The starting design is an antibody Fv, modelled against an OmpR/PhoB-type domain-containing protein from Actinomycetota. It sits mainly on a helix near the target's C-terminus. All structures and binding effects here are predictions from computer-generated interfaces, not measurements.

Target: MANSPLGPAETAVLRVLVDRVGRVTGRPDLNRLAGLDGSERRCDAALVTLRRLLGPGSIKTIRRRGWMLSEQSVDSARFLLDSRR

Starting design: VH: DVQLQESGPGLVKPSQSLSLTCSVTGYSIASRYAWNWIRQFPGNKLEWMGYIFLKGVTVYNPSLKNRVSITRDTSKNQFFLKLNSVTAEDTARYYCTRFNSKAQYWGQGTLVTVSA VL: DIVMTQSQKFMSTSVGDRVSITCKASQNVRSYLAWYQQKPGQSPKLLIYSASKRFTGVPDRFTGSGSGTDFTLTINNMKSEDLADYFCQQTYSSPYTFGAGTKLELK

Folding the sequences together gives this model.
């Protein structure tokens, strides 16, 4: 666990995006489903960190709607989550 | 395109460590994919052993009970398998693969026999 | 661990036949299922991923179907070059376990 690049907030956000692959998740839903106590700052910071780890284009911003995990990044995301076990 | 080649000693004595190298050409092992070791026992049974991924993250098959270590040298584009405390039950053909929800590219495999 | 069961270890077939090889997962793996072909002296080769998607260069006589726990690889119009071992692998959750394989043989 000590060597995982994912902190709790990043893990929670990534789990939501992976569970909802192919769907756009808006900020209120993302915050609620990831259990971030309504902190939009923590949600945004987690998304920045996840993009850095998974690479550019990994998490798409859908203008005025939210975020979606790109299809090409699904397996990498699942490998990162798997490393938390 | 992408090619993987296993190398290492083909004979290992019981209680010693098995060490193998996978040399990769055509793609950087520091990039997006996971890099696996898979072995095939006599009788054809396949076993996923573990992978190394971005930032050196590793995940191992729990059946190997901490005997396994996967490492890499990105400057040489190589990744490595070490299996400690081997017994005759570790006799198998060992494959390295590039993995992304499927083992798309495989090496030829190298036979490792554990015998006194 | 998710146990992958290929109930038929051997299957006798003839050139031209339609052959179906089954694989059952002990837990729901959704569509995270791959099929591999292995000929003597060769490494396994990917045929099908995501349960039903053919890998590049795989002839269309190979089809994969199923989701959840029950999966099938079907070979239509069996050819002599299709005589091989076939393995399924779940890629849903580590450890990424394989079935024991099914060997196609001539009658």
């Amino acid at each position: 666990m000590a060597n995982s690049p994912l902190g709790p907030a990043e893990t929670a956000v990534l789990r939501v995006l992976v569970d909802r692959v192919g769907r756009v998740t808006g900020r209120p839903d993302l915050n609620r489903l990831a259990g971030l106590d309504g902190s939009e700052r923590r949600c945004d910071a987690a998304l920045v960190t996840l993009r850095r780890l998974l690479g550019p284009g990994s998490i798409k911003t859908i203008r005025r709607r939210g975020w979606m995990l790109s299809e090409q990044s699904v397996d990498s995301a699942r490998f990162l989550l798997d490393s938390r076990r | 395109d992408v090619q993987l080649q296993e190398s290492g000693p083909g004979l290992v004595k019981p209680s010693q460590s098995l060490s193998l190298t996978c040399s990769v050409t055509g793609y950087s092992i520091a990039s997006r994919y996971a890099w696996n070791w898979i072995r095939q026992f006599p009788g054809n049974k396949l076993e996923w052993m573990g992978y190394i991924f971005l930032k050196g993250v590793t995940v191992y098959n729990p059946s190997l009970k901490n005997r396994v270590s996967i490492t890499r040298d990105t400057s040489k584009n190589q990744f490595f398998l070490k299996l400690n405390s081997v017994t005759a039950e570790d006799t198998a053909r060992y494959y390295c693969t590039r993995f992304n929800s499927k083992a798309q590219y495989w090496g030829q495999g190298t036979l490792v026999t554990v015998s006194a | 661990d998710i146990v992958m069961t290929q109930s038929q270890k051997f299957m006798s077939t003839s050139v031209g036949d339609r052959v179906s090889i089954t694989c059952k997962a002990s837990q729901n793996v959704r569509s995270y299922l791959a099929w591999y072909q292995q000929k003597p002296g060769q490494s396994p080769k990917l045929l099908i991923y995501s349960a039903s998607k053919r890998f590049t260069g795989v002839p269309d006589r190979f089809t994969g179907s199923g989701s959840g726990t029950d999966f099938t690889l079907t070979i239509n119009n069996m050819k002599s070059e299709d005589l091989a071992d076939y393995f399924c692998q779940q890629t849903y959750s580590s450890p990424y376990t394989f079935g024991a394989g099914t060997k196609l043989e001539l009658k």

Numbering runs sequentially along each chain, not by an antibody scheme. Heavy-chain Ala34, Tyr51, Phe53 and Phe99 gather around target Phe79. Light-chain Tyr32 lies against target Arg78, while heavy-chain Tyr51 and light-chain Ser94 and Tyr96 hydrogen-bond to target Asp82. Each step is compared with the current lead, initially this design.

We begin by changing light-chain serine 93 to glutamate, which is predicted to weaken binding. The serine, in CDR-L3, hydrogen-bonds to target Arg85. Glutamate might seem a natural partner for arginine, but the variant has no reliable pose, so contacts cannot explain the result.

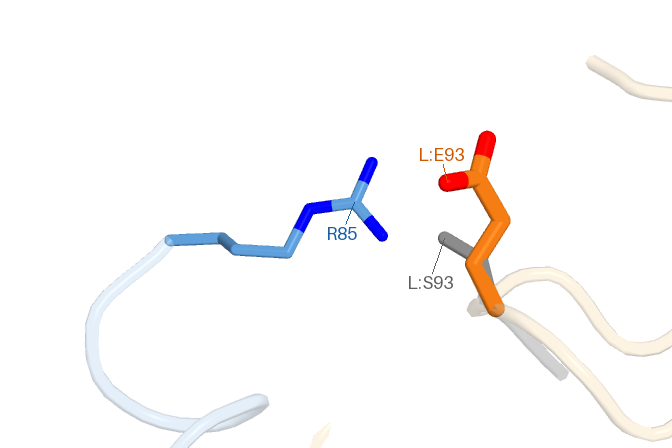
Light-chain serine 93 to glutamate, overlaid on the lead's pose near target Arg85, with the old side chain gray, the new one orange and target residues blue. Throughout, dashed lines are the polar contacts of just the one model drawn; the text counts only contacts that most of the models share.

Introducing heavy-chain leucine 54 to asparagine with light-chain tyrosine 32 to arginine sharply lowers predicted affinity. The leucine only grazes target Leu53, whereas the tyrosine rests on target Arg78. No dependable pose emerges; placing one positive charge beside another is a plausible cause.

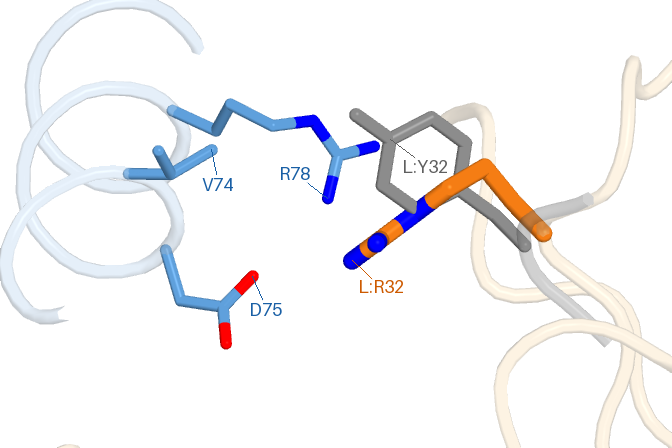
Light-chain tyrosine 32 to arginine, overlaid on the lead's pose near target Val74, Asp75 and Arg78.

The variant with heavy-chain tyrosine 51 to isoleucine and light-chain tyrosine 32 to glutamate is a worse predicted binder than the current lead. Glu32 forms a salt bridge with target Arg78, and heavy-chain Leu54 gains contact with target Leu80. Ile51 still touches target Phe79 but, lacking a hydroxyl, loses the hydrogen bonds to that residue's backbone and to target Asp82. The losses may outweigh the gains.

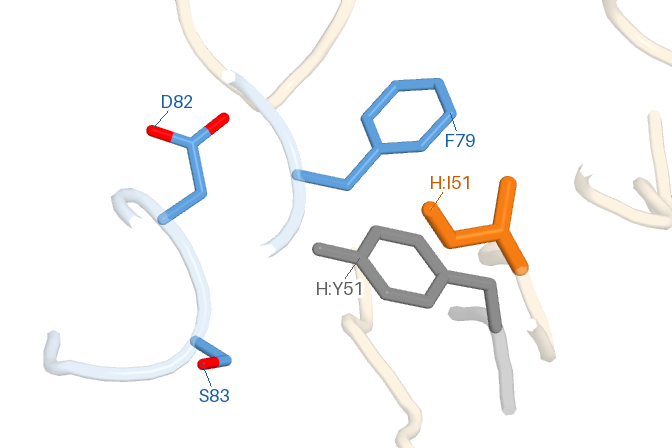
Heavy-chain tyrosine 51 to isoleucine, with target Phe79, Asp82 and Ser83.

Changing heavy-chain lysine 55 to tyrosine and light-chain serine 93 to glutamate seems to enhance predicted affinity. The lysine, in CDR-H2, hardly reaches target Leu53; the tyrosine packs against it and hydrogen-bonds to its backbone. Glu93 only brushes target Arg78 and Arg85, and light-chain Ser94 loses its bond to target Asp82. Since Glu93 alone was unfavorable, Tyr55 probably supplies the gain, though it is not tested separately. Both swaps carry forward.

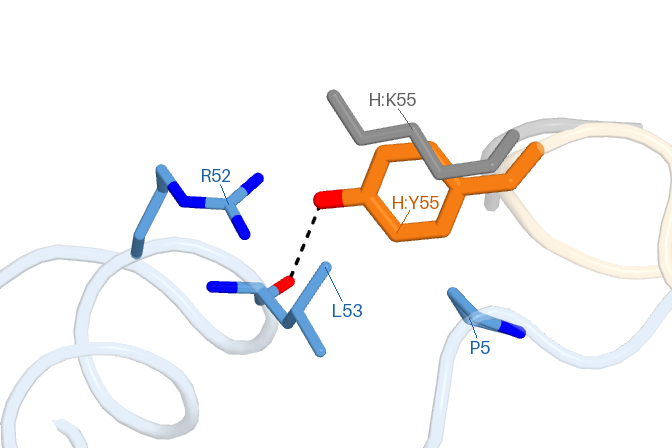
Heavy-chain lysine 55 to tyrosine, with target Pro5, Arg52 and Leu53.

Next come heavy-chain phenylalanine 53 to serine and light-chain tyrosine 32 to arginine: likely a far poorer binder, by prediction. The phenylalanine covers target Ser76, Phe79 and Leu80, a surface too broad for serine. With no trustworthy pose, we cannot divide the blame.

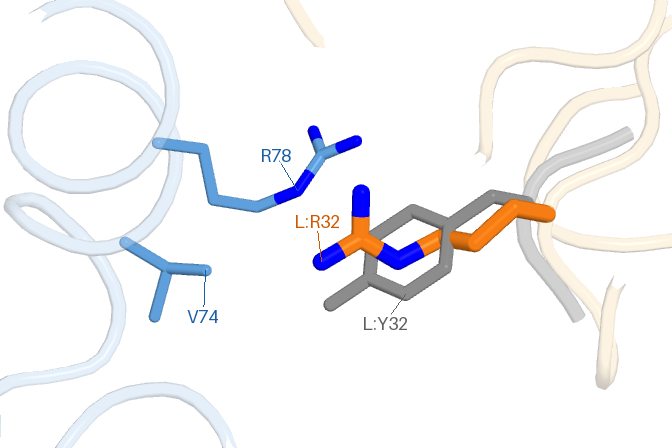
Light-chain tyrosine 32 to arginine, overlaid on the lead's pose near target Val74 and Arg78.

With light-chain tyrosine 32 to arginine alone, computed affinity is much lower. Again the model finds no convincing pose. This swap is therefore sufficient for a large loss, perhaps because a ring that cushions target Arg78 becomes a charge that repels it.

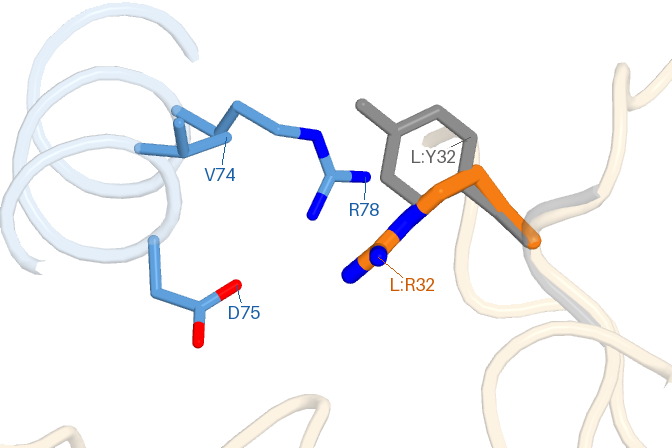
Light-chain tyrosine 32 to arginine, overlaid on the lead's pose beside target Val74, Asp75 and Arg78.

If we change heavy-chain arginine 32 to asparagine, the binder is expected to bind more strongly. In the current lead this CDR-H1 arginine hydrogen-bonds to the backbone of target Leu54. Asparagine only skims target Ser76, but light-chain Ser94 regains its bond to target Asp82. A shorter, neutral side chain may let the interface settle better. Asn32 is kept.

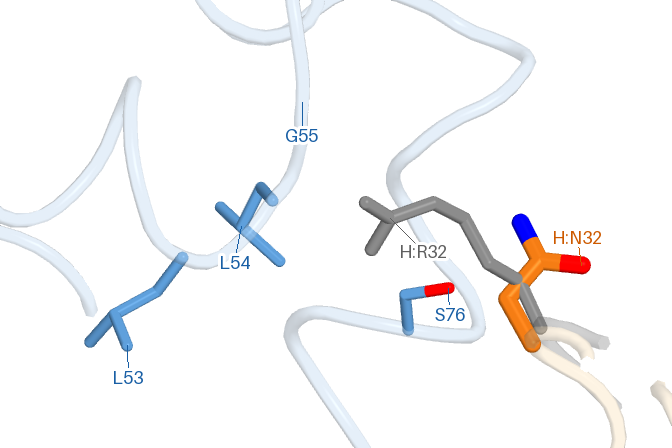
Heavy-chain arginine 32 to asparagine, with target Leu53, Leu54, Gly55 and Ser76.

Introducing heavy-chain asparagine 32 to leucine and tyrosine 51 to lysine greatly decreases predicted affinity. The asparagine makes little contact, while the tyrosine packs and hydrogen-bonds at both target Phe79 and Asp82. That makes position 51 the likelier cause, although the variant cannot be placed with confidence.

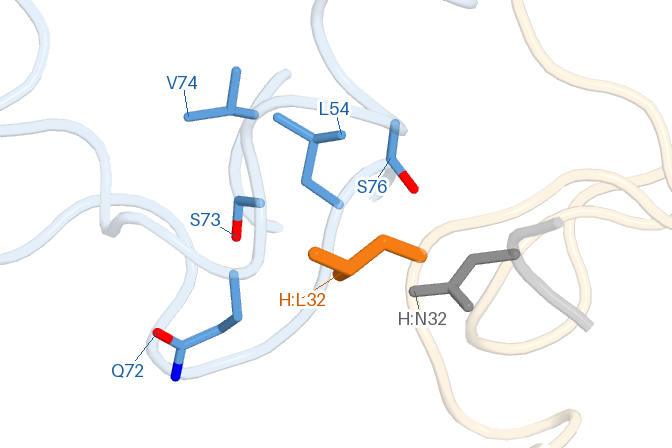
Heavy-chain asparagine 32 to leucine, with target Leu54, Gln72, Val74 and Ser76.

The variant with heavy-chain tyrosine 55 to tryptophan and light-chain serine 94 to isoleucine is a much worse predicted binder. Tryptophan still lies against target Leu53 but loses the backbone hydrogen bond. Isoleucine trades serine's bond to target Asp82 for packing against Asp82 and Arg85. Both swaps remove a hydroxyl, and extra bulk apparently does not compensate, even with a new bond from the heavy-chain Asn32 backbone to target Ser76.

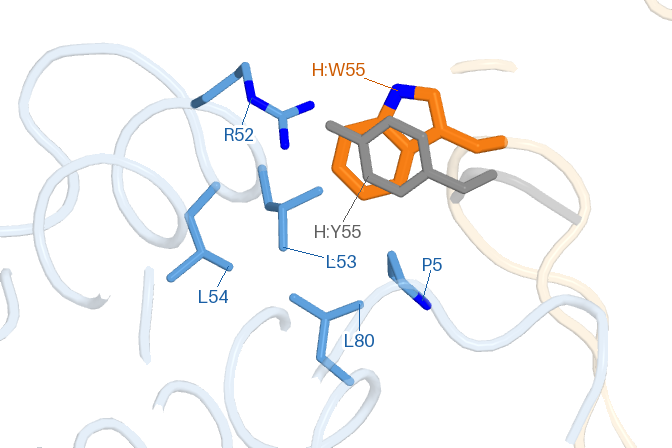
Heavy-chain tyrosine 55 to tryptophan, with target Pro5, Arg52, Leu53 and Leu80.

Heavy-chain tyrosine 51 to lysine, on its own, seems to diminish predicted affinity severely. Lysine could in principle pair with target Asp82, yet no reliable pose results. Its slender, flexible chain may be a poor substitute for a flat group against target Phe79.

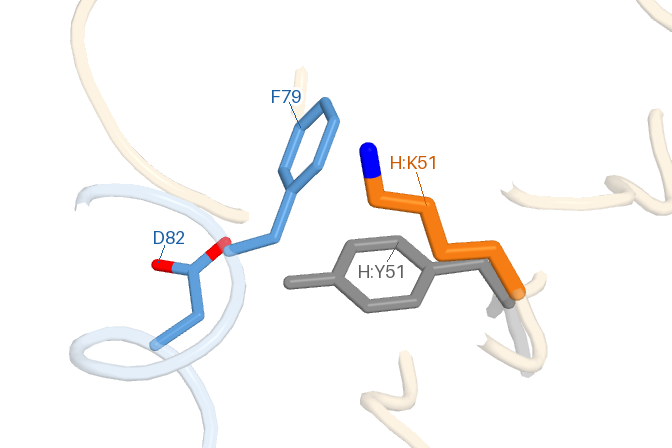
Heavy-chain tyrosine 51 to lysine, overlaid on the lead's pose near target Phe79 and Asp82.

Now take heavy-chain phenylalanine 53 to leucine with light-chain tyrosine 32 to aspartate: likely far weaker than the current lead, the model suggests. The rings resting on target Phe79 and Arg78 go together, and the pose becomes uncertain. Preserving hydrophobicity at one site and offering an opposite charge at the other does not appear to suffice.

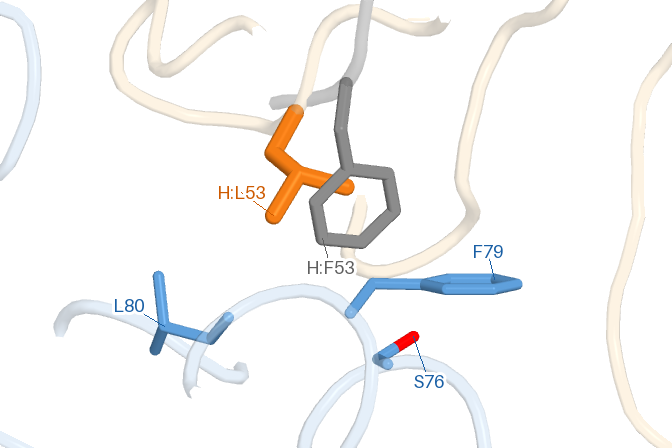
Heavy-chain phenylalanine 53 to leucine, with target Ser76, Phe79 and Leu80.

With heavy-chain tyrosine 51 to lysine and tyrosine 55 to glutamine, computed affinity is far lower. The rings contacting target Phe79 and Leu53 are both gone, and no firm pose remains. Lys51 alone already causes a large drop, so we learn little about glutamine.

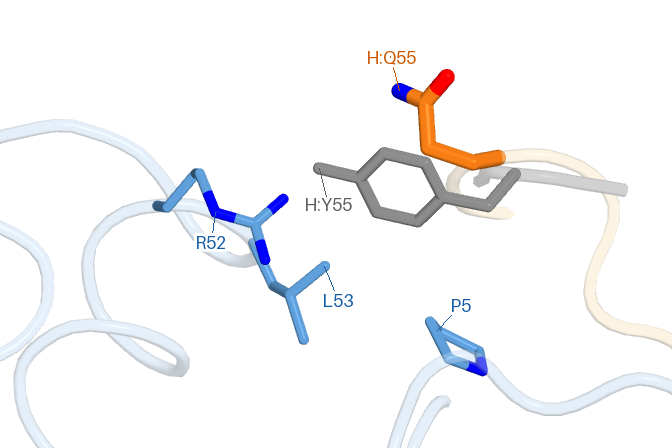
Heavy-chain tyrosine 55 to glutamine, overlaid on the lead's pose near target Pro5, Arg52 and Leu53.

If we change heavy-chain phenylalanine 53 to valine and leucine 54 to isoleucine, the binder is expected to bind much less strongly. The variant has no dependable pose. Leu54 has no persistent target contact to lose, so suspicion falls on shrinking the ring that covers target Ser76, Phe79 and Leu80.

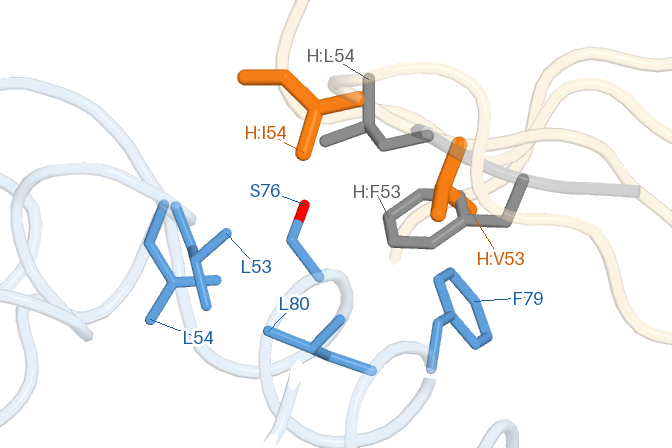
Heavy-chain phenylalanine 53 to valine and leucine 54 to isoleucine, with target Leu53, Ser76, Phe79 and Leu80.

Introducing heavy-chain tyrosine 55 to proline decreases predicted affinity. Proline holds no steady contact with the target, giving up both the packing and the backbone bond at target Leu53. This supports the idea that the tyrosine contributes directly, although proline may also constrain the loop.

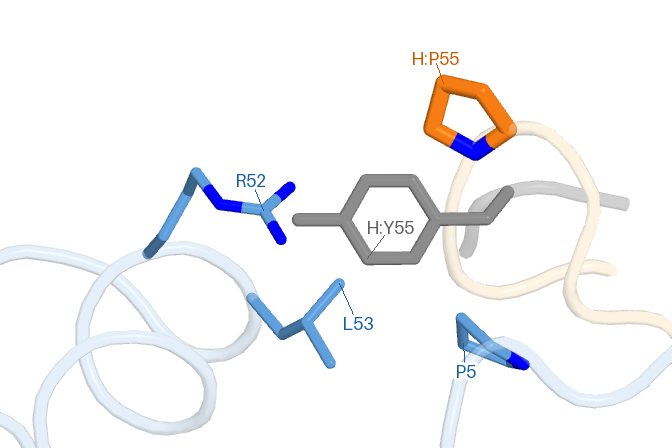
Heavy-chain tyrosine 55 to proline, with target Pro5, Arg52 and Leu53.

The heavy-chain phenylalanine 99 to leucine variant is a far worse predicted binder. The CDR-H3 ring packs against target Phe79, which leucine scarcely reaches. The pose shifts, heavy-chain Tyr55 loses its bond to target Leu53, and heavy-chain Asn100 stops packing against target Asp75. This one ring seems to help position the whole binder.

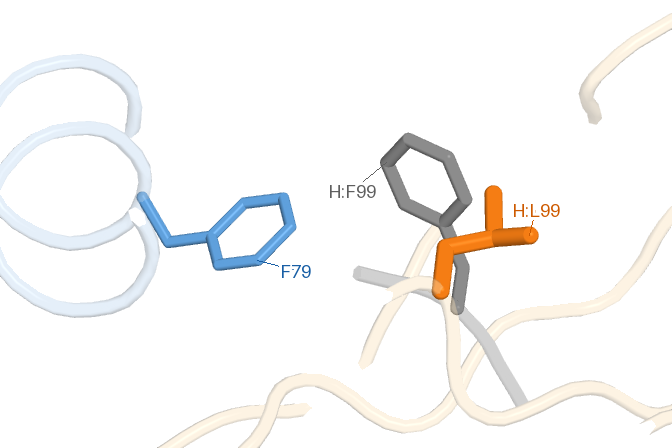
Heavy-chain phenylalanine 99 to leucine, with target Phe79.

Heavy-chain phenylalanine 53 to valine, by itself, seems to cut predicted affinity sharply. Valine keeps contact with target Phe79 but not Ser76 or Leu80, and heavy-chain Tyr51 loses its bond to the target Phe79 backbone. Light-chain Glu93 gains packing against target Arg85, evidently too little to compensate. Size appears to matter here as well as hydrophobicity.

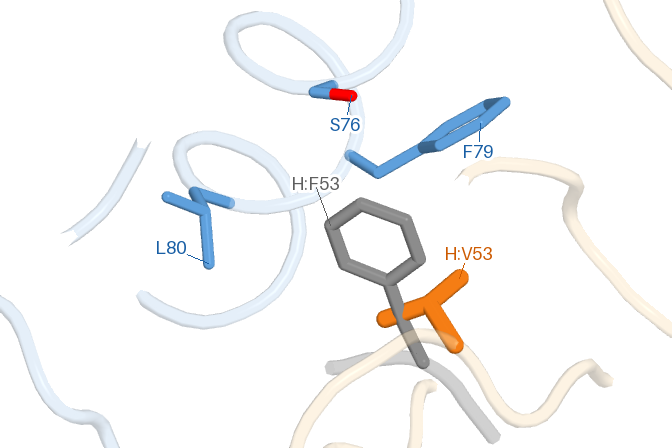
Heavy-chain phenylalanine 53 to valine, with target Ser76, Phe79 and Leu80.

Consider heavy-chain glycine 56 to aspartate with alanine 103 to serine: likely a better binder, by prediction. Neither position, in CDR-H2 and CDR-H3 respectively, contacts the target steadily before or after. Light-chain Glu93 gains packing against target Arg85, but the contacts do not really explain the improvement or single out either swap. Both carry forward.

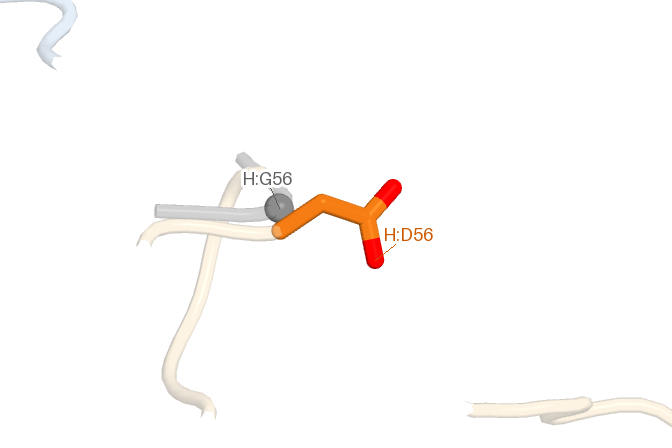
Heavy-chain glycine 56 to aspartate, with no target residue near enough to draw.

With heavy-chain tyrosine 51 to arginine and light-chain tyrosine 92 to glutamate, computed affinity is about the same. Arg51 keeps the packing and backbone bond at target Phe79 and forms a salt bridge with target Asp82; its flat guanidinium may mimic tyrosine better than lysine does. Glu92 keeps the backbone bond to target Arg78 and adds a salt bridge. However, light-chain Arg30 now lies near that like charge, light-chain Glu93 loses its packing and salt bridge with target Arg85, and heavy-chain Val59 leaves target Ser83. Gains and losses appear to cancel, and the current lead stays.

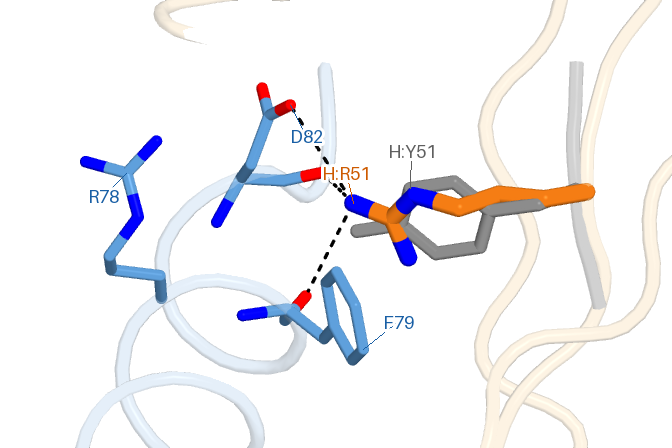
Heavy-chain tyrosine 51 to arginine, with target Arg78, Phe79 and Asp82.

The best design overall carries heavy-chain Asn32, Tyr55, Asp56 and Ser103 with light-chain Glu93. It is predicted to bind far better than the start, through a confidently modelled interface in which Asn32 now hydrogen-bonds to target Ser76.

Final design: VH: DVQLQESGPGLVKPSQSLSLTCSVTGYSIASNYAWNWIRQFPGNKLEWMGYIFLYDVTVYNPSLKNRVSITRDTSKNQFFLKLNSVTAEDTARYYCTRFNSKSQYWGQGTLVTVSA VL: DIVMTQSQKFMSTSVGDRVSITCKASQNVRSYLAWYQQKPGQSPKLLIYSASKRFTGVPDRFTGSGSGTDFTLTINNMKSEDLADYFCQQTYESPYTFGAGTKLELK

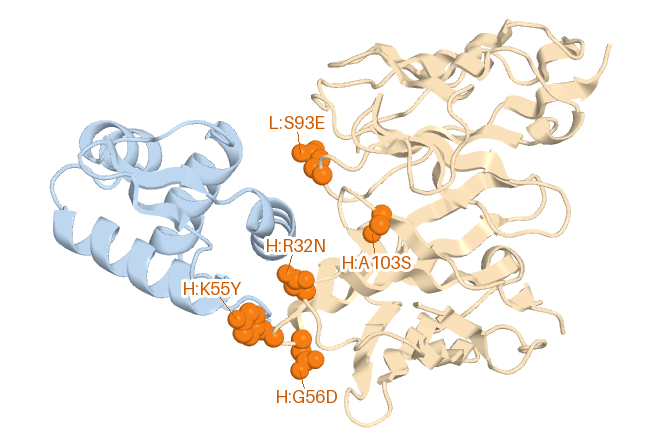
The final complex, with the target pale blue, the binder pale orange and side chains differing from the start as orange spheres.

What does this target want? The predictions favor aromatic rings around target Phe79, especially phenylalanine at heavy-chain 53 and 99. Heavy-chain 51 suits a flat side chain that hydrogen-bonds to both the target Phe79 backbone and Asp82: tyrosine, or possibly arginine, tested only alongside another swap. Target Arg78 favors tyrosine at light-chain 32, backed by backbone bonds from light-chain 91 and 92.

Around this core, the favored design places heavy-chain Tyr55 on target Leu53, a small neutral amide at heavy-chain 32, heavy-chain Ser101 at target Asp75, and the hydroxyls of light-chain Ser94 and Tyr96 at target Asp82. Light-chain Glu93 pairs with target Arg85, though only in this later context. The predictions argue against shrinking the central rings, trading hydrogen bonds for bulk, putting lysine at heavy-chain 51 or arginine at light-chain 32, and assuming that a new salt bridge guarantees a gain.